Side-chain changes in a minibinder against endolysin

A loop tryptophan sits at the heart of this site on the target, an endolysin, with hydrophobic side chains, arginines and lysines around it. The binder is a helical miniprotein of 68 residues. Nothing here has been assayed: the structures and all effects on binding are a model's predictions.

Target sequence: MTPSEKCLKLIREFEGCRLEAYKCPAGKLTIGYGWTRPVDGVPIHAGMKITKETAERLLKVGADEYGREVSSALRVSVSQSQFDALVSFAYNFGLPVLSGSTLLRKLNAGDYAGAAAEFPRWNKSKGKPLPGLTRRREAERCLFLS

Starting binder sequence: SRTRREEILEFLEDFAEYLDGSPLIVAAARAIRLAPDDDVRRVLRRWVARIRRTYGAFYAYLYFGGLQ

The two are predicted to dock like this:
């Protein structure tokens, strides 16, 4: 199973696209849709620019990679929409967070409703709910339940 | 107003719930609870480094960026 266009639309909406390198809140050089790795073998550096076409290619590469990792962590069947929501979550937080989460434990135990209810809990920055993260988690939960 | 230690422990308790009782987060909470008042910031900084290595820099920033 691979991420669908629904997954890519979610990531585009909430990551935004930057065609010139910038520092993310954690201080990492970032480009495109939250991409932090080398671009065609070239490490990201201040002043680096890419095209929109490159940003879209990197998004698909990243989503497909997280899709393989999510598939490896799943022990139950999921729908395409459930898979897409999980990949969107992993794109935001990384596989180590998803793999260690109560969300994934509940899902792998067959508790789909309990897993869906975990998404809203992941909405904080510096201990406080952030409206943008709340909206993102709601969109992912809605996709998971669709 | 709440102490810095109490704020940090509240965050770590939330982490433990979200991360399935993570032994790393539980150990961090214990270390903060036992730290002398003038050492809480230094102890937190050491445990955030371990949390970053396990869960990633973005996650560590999200929860601890303003507490160190």
């Amino acid at each position: 199973m691979t991420p669908s266009e629904k997954c890519l639309k979610l990531i585009r909406e909430f990551e935004g696209c930057r065609l010139e390198a910038y520092k993310c809140p954690a201080g990492k050089l970032t480009i495109g849709y939250g991409w932090t790795r080398p671009v065609d073998g070239v490490p990201i550096h201040a002043g680096m620019k890419i095209t929109k076409e490159t940003a879209e290619r990197l998004l698909k590469v990243g989503a497909d990679e997280y899709g393989r990792e999510v598939s490896s962590a799943l022990r139950v069947s999921v729908s395409q929409s459930q898979f897409d929501a999980l990949v969107s979550f992993a794109y935001n937080f990384g596989l180590p967070v998803l793999s260690g989460s109560t969300l994934l434990r509940k899902l792998n135990a067959g508790d789909y409703a309990g897993a869906a209810a975990e998404f809203p809990r992941w909405n904080k920055s510096k201990g406080k709910p952030l409206p943008g993260l709340t909206r993102r988690r709601e969109a992912e939960r809605c996709l998971f339940l669709s | 107003s709440r102490t810095r230690r109490e704020e940090i422990l509240e965050f770590l308790e939330d982490f433990a719930e979200y991360l399935d009782g993570s032994p790393l987060i539980v150990a961090a909470a214990r270390a903060i609870r036992l730290a002398p008042d003038d050492d809480v910031r230094r102890v937190l900084r050491r445990w955030v480094a371990r949390i970053r290595r396990t869960y990633g820099a973005f996650y560590a920033y999200l929860y601890f960026g303003g507490l160190q």

At the outset, binder helix 1 and the loop after it lie along the target's T102, R105, R121 and W122. Helices 3 and 4 meet target V97, and helix 4 also reaches F93, the loop around K126, and P25 and A26. Each round makes one mutation in the binder and compares the variant with the parent sequence, the best design up to that point.

1. Y18E, in helix 1, ranks far lower than the starting design. The tyrosine rests against target R121 and W122 and hydrogen-bonds to K124, while its backbone bonds to T102. Glutamate might seem suited to such basic neighbors, but the variant cannot be placed reliably, suggesting that opposite charge alone is not enough here.

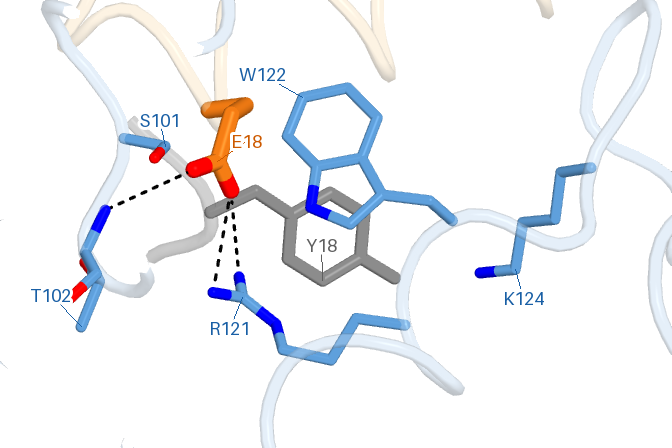
Y18E is shown with the old side chain gray, the new one orange, and target residues including T102, R121, W122 and K124 blue. These views use one predicted model apiece and draw its polar contacts as dashes; some don't hold up in repeat predictions, and the text doesn't count them.

2. D20S, in the loop after helix 1, has a strongly negative predicted effect. Aspartate lies against target R105 and forms a salt bridge with it. Serine is probably too short to maintain that contact, and the model settles on no dependable complex.

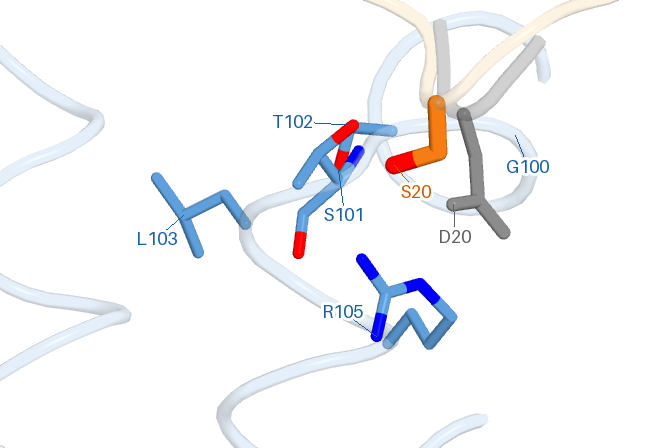
D20S is laid onto the parent's pose near target T102 and R105.

3. Y18N ranks higher and becomes the parent sequence. Asparagine gives up the hydrogen bond to target K124 but keeps the backbone bonds to T102 and the contact with R121 and W122. Its compact amide adds hydrogen bonds to R121, including to that residue's backbone. Nearby, binder D14 gains salt bridges with target R121 and K124, so the benefit may come from the wider polar network.

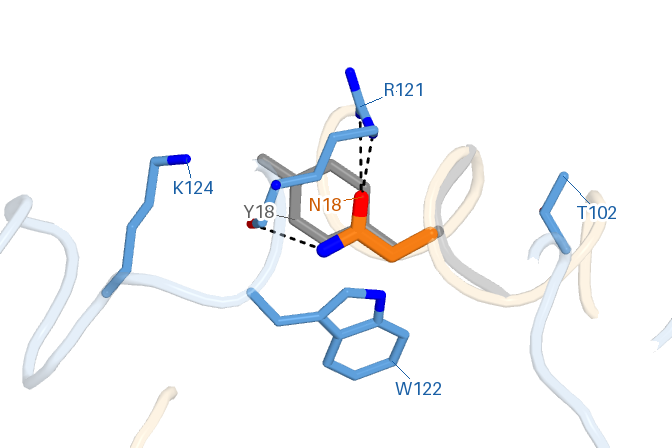
Y18N appears among target T102, R121, W122 and K124.

4. With Y59L, in helix 4, the modelled interface improves, and the mutation is carried forward. Tyrosine touches target V97 and W122, whereas leucine touches V97 and F93. The smaller, branched side chain seems to fit this hydrophobic patch more closely.

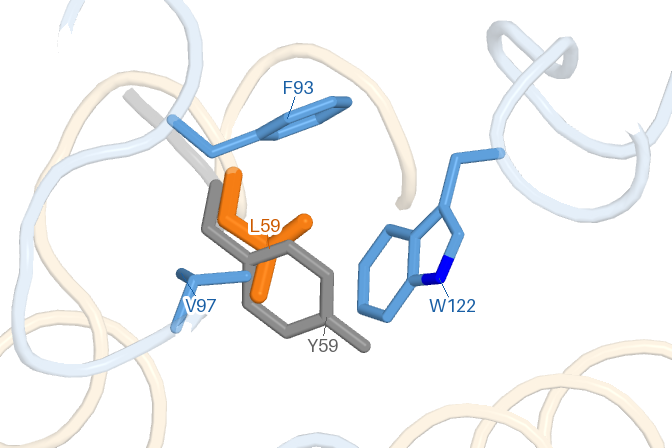
Y59L is drawn with target F93, V97 and W122.

5. R52N, in helix 3, is computed to be highly unfavorable. The arginine only grazes target A26, yet its replacement leaves the binder's placement uncertain. The contacts do not explain so large a loss.

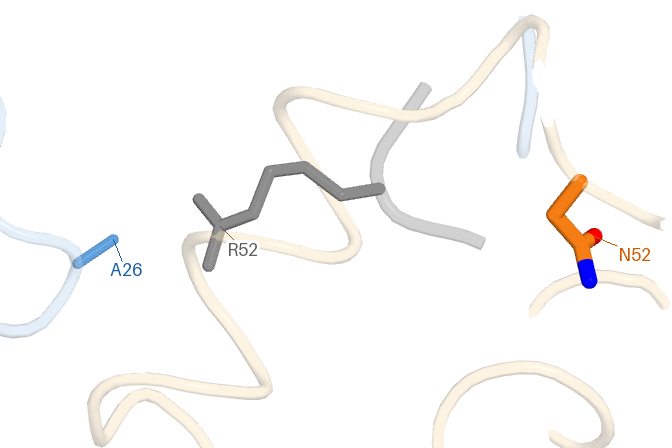
R52N is overlaid on the parent's pose beside target A26.

6. Predicted affinity is lower with L19F, in helix 1. Leucine leans on target W122, and phenylalanine keeps that contact while also reaching V97 and G100. Touching more residues need not mean fitting better, and the ring may crowd a space that leucine fills comfortably.

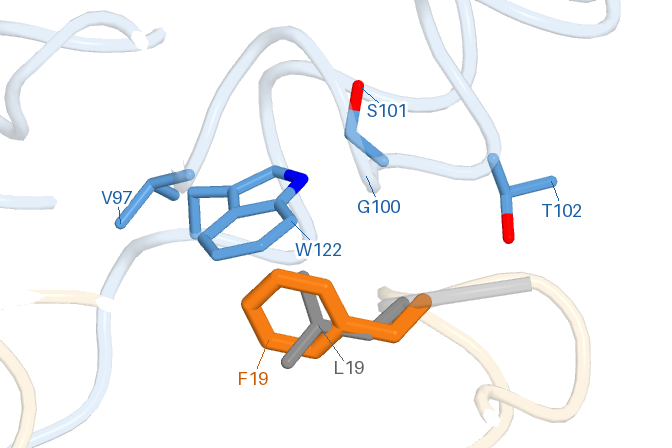
L19F is shown with target V97, G100 and W122.

7. The modelled interface deteriorates sharply with L59R. Leucine sits against target F93 and V97, while the arginine variant has no trustworthy binding mode. A likely cause is the cost of burying a charge against nonpolar side chains.

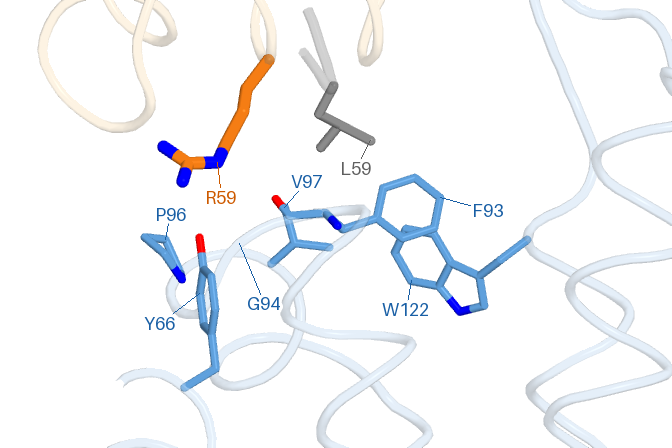
L59R is laid onto the parent's pose near target F93, V97 and W122.

8. N18F ranks far below the parent sequence. Phenylalanine cannot reproduce the amide's hydrogen bond to the backbone of target R121, and no reliable arrangement emerges. Since tyrosine is accommodated in the starting design, missing hydrogen-bonding ability is a likelier cause than bulk alone.

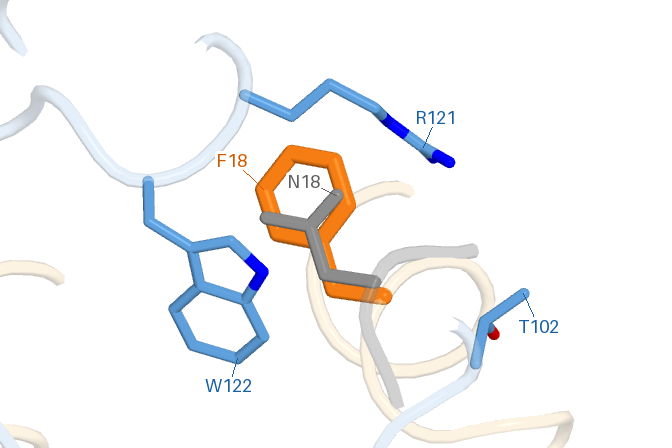
N18F appears beside target T102, R121 and W122.

9. D20G gives much lower predicted affinity. The backbone hydrogen bond to target T102 survives, but both the packing and the salt bridge with R105 disappear. The backbone bond alone appears insufficient, and glycine may also loosen the loop.

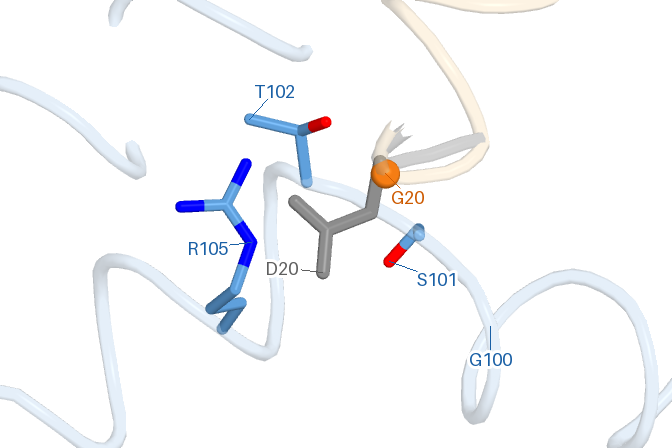
D20G is drawn with target G100, S101, T102 and R105.

10. The predicted effect of Y55M, in helix 3, is strongly negative. Tyrosine covers target V97, and with methionine the model cannot position the binder with confidence. A flexible chain may be a poor substitute for a broad, rigid ring on this surface.

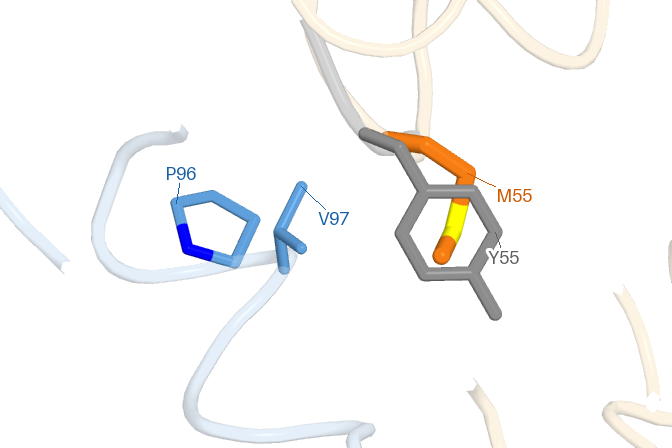
Y55M is overlaid on the parent's pose next to target P96 and V97.

11. N18T is computed to be very unfavorable. Asparagine hydrogen-bonds to the backbone of target R121, whereas the threonine variant yields no credible complex. Threonine is polar but shorter and branched near the backbone, so the reach and geometry of the polar group probably matter.

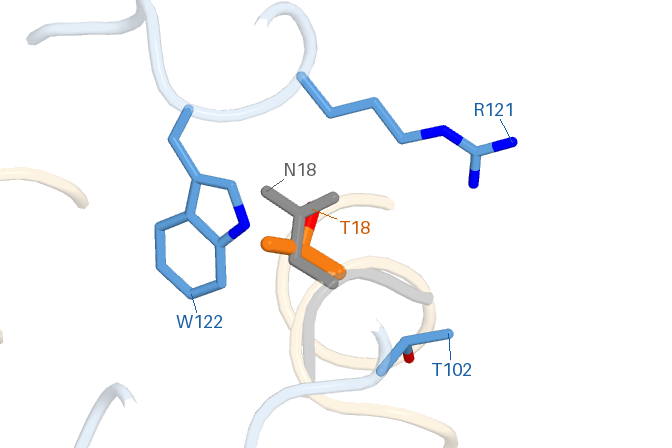
N18T is laid onto the parent's pose among target T102, R121 and W122.

12. D20W ranks about level with the parent sequence, so aspartate stays. Tryptophan loses the salt bridge but lies against target T102 and R105 and retains the backbone bond to T102. Set beside serine and glycine, it suggests that enough side-chain contact can stand in for the charge.

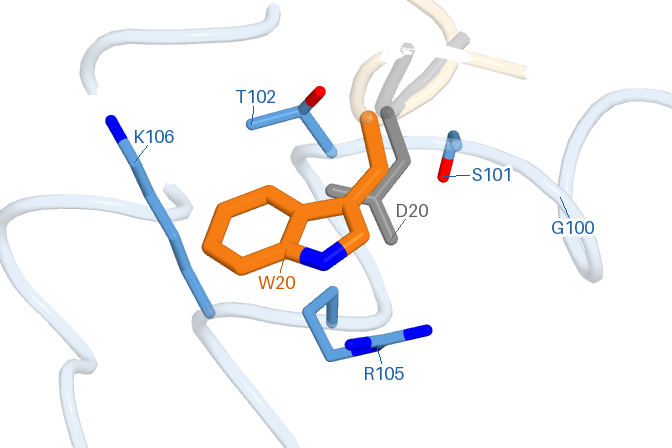
D20W is shown near target T102, R105 and K106.

13. F11I, in helix 1, has a positive predicted effect and joins the parent sequence. Just before the change, phenylalanine contacts only target G127, while isoleucine meets both K126 and G127. Binder L67 also gains contact with target K126, and binder D20 with target T102, so the smaller side chain may let the whole binder settle closer.

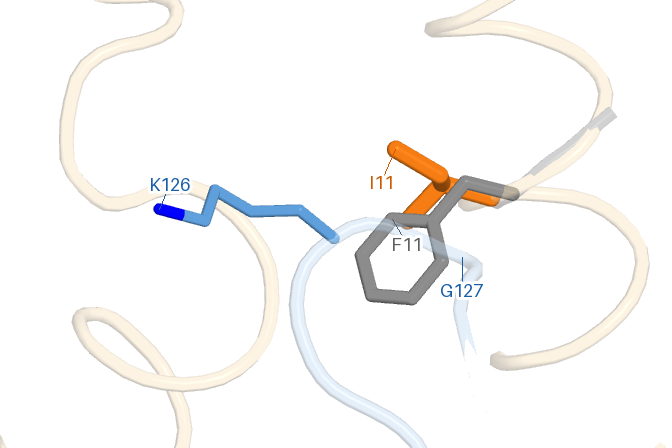
F11I appears next to target K126 and G127.

14. With D14W, in helix 1, the modelled interface deteriorates severely. Aspartate forms a salt bridge with target R121, which tryptophan cannot make, and the variant's position on the target becomes doubtful. Lost charge, added bulk or both could be responsible.

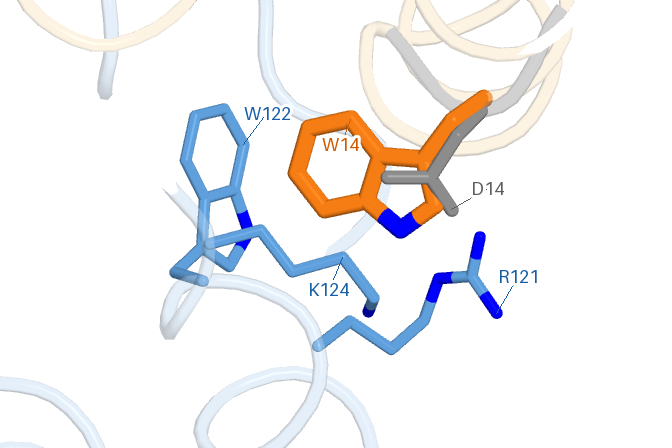
D14W is overlaid on the parent's pose near target R121, W122 and K124.

15. L59Y, which restores the starting residue, ranks far lower. It removes the leucine that fits against target F93 and V97, and no convincing complex is predicted. The direction agrees with round 4, although the contacts do not show why tyrosine is tolerated less well now than in the earlier sequences.

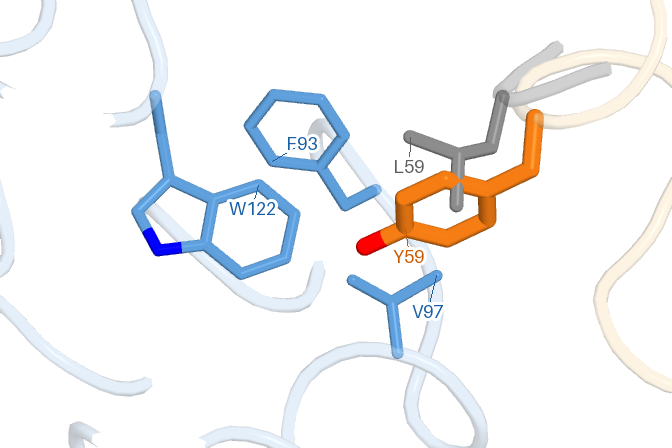
L59Y is laid onto the parent's pose beside target F93, V97 and W122.

16. Predicted affinity is higher with F15L, in helix 1, and the parent sequence takes it on. Phenylalanine makes no consistent contact with the target, whereas leucine rests on W122. Its shape probably lets it approach the indole in a way the larger ring does not.

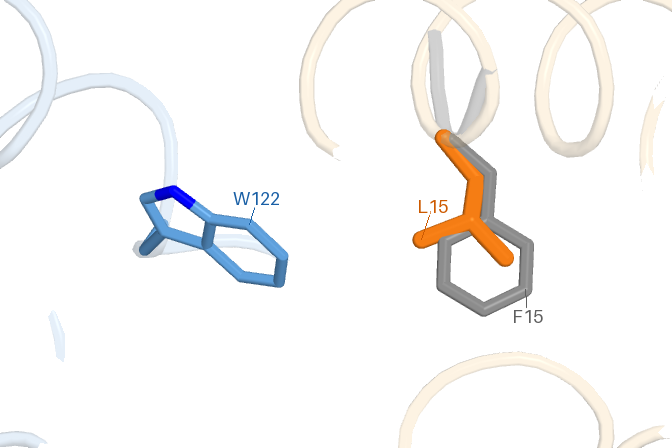
F15L is drawn with target W122.

17. A57D, in helix 4, is computed to be roughly neutral and is not kept. Alanine only brushes target A26 and K28, while aspartate lies against K28 and forms a salt bridge with it. Meanwhile binder L59 loses contact with target F93, which may cancel the gain.

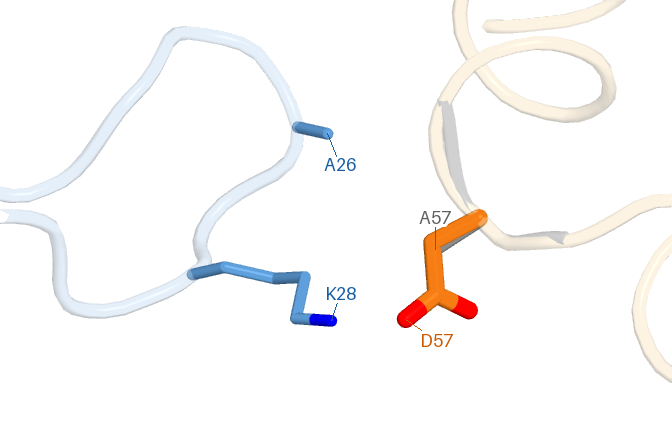
A57D is shown beside target A26 and K28.

18. D20Q leaves predicted affinity essentially unchanged, and the parent sequence stands. Glutamine keeps the contacts with target T102 and R105, minus the salt bridge, and adds packing against G100 and S101 and a hydrogen bond to the G100 backbone. Binder L59 again parts from target F93, and the gains and losses seem to balance.

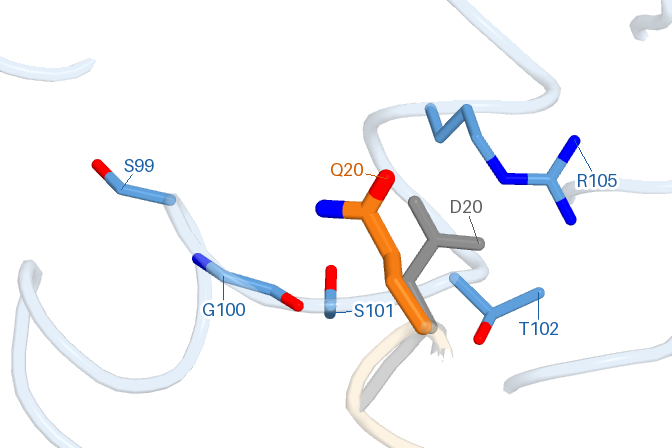
D20Q appears with target G100, S101, T102 and R105.

19. Y61F, in helix 4, ranks about the same and is not adopted. Either ring sits against target P25 and A26, so the hydroxyl appears to contribute little.

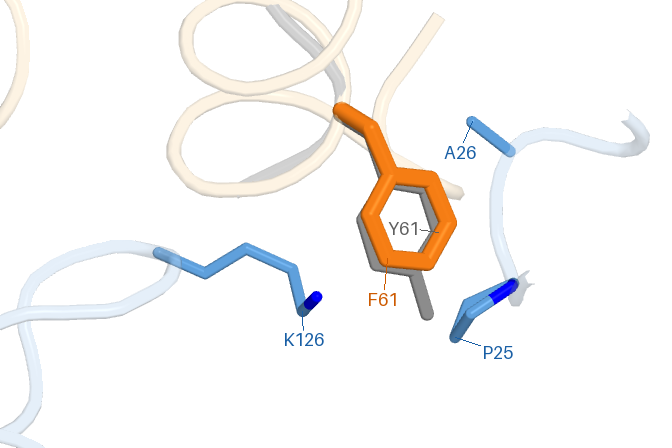
Y61F is drawn near target P25, A26 and K126.

The best design is the parent sequence from round 16. It carries F11I, F15L, Y18N and Y59L, ranks far higher than the start, and has a confidently predicted interface.

Final binder sequence: SRTRREEILEILEDLAENLDGSPLIVAAARAIRLAPDDDVRRVLRRWVARIRRTYGAFLAYLYFGGLQ

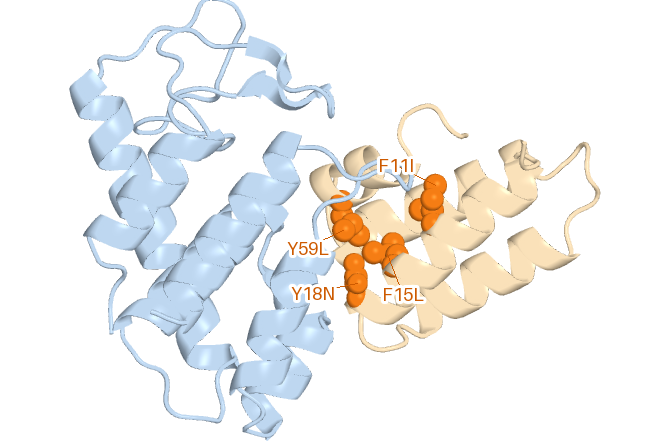
The whole final complex shows the target in pale blue and the binder in pale orange, with the side chains that differ from the start as orange spheres.

Against this target, the predictions favor medium-sized aliphatic side chains at several packing positions: binder L15 and L19 on target W122, L59 on F93 and V97, and I11 on K126. The aromatic alternative ranks lower at each. Rings have their place elsewhere, with binder Y55 over target V97 and either tyrosine or phenylalanine at 61 against P25 and A26. Binder F58 and L62 also meet target F93, and the L62 backbone bonds to S125 and K126, though neither binder position is varied.

On the polar side, the predictions favor asparagine at binder position 18, bonded to target R121, with the acidic D14 and E17 pairing with that same arginine. The backbone of binder residues 17, 18 and 20 holds target T102. Position 20 needs a side chain that reaches target R105, and aspartate, glutamine and tryptophan serve about equally. The changes to avoid, by these predictions, are glycine or serine at 20, glutamate, threonine or phenylalanine at 18, arginine or tyrosine at 59, tryptophan at 14, methionine at 55, and asparagine at 52, even though R52 hardly meets the target.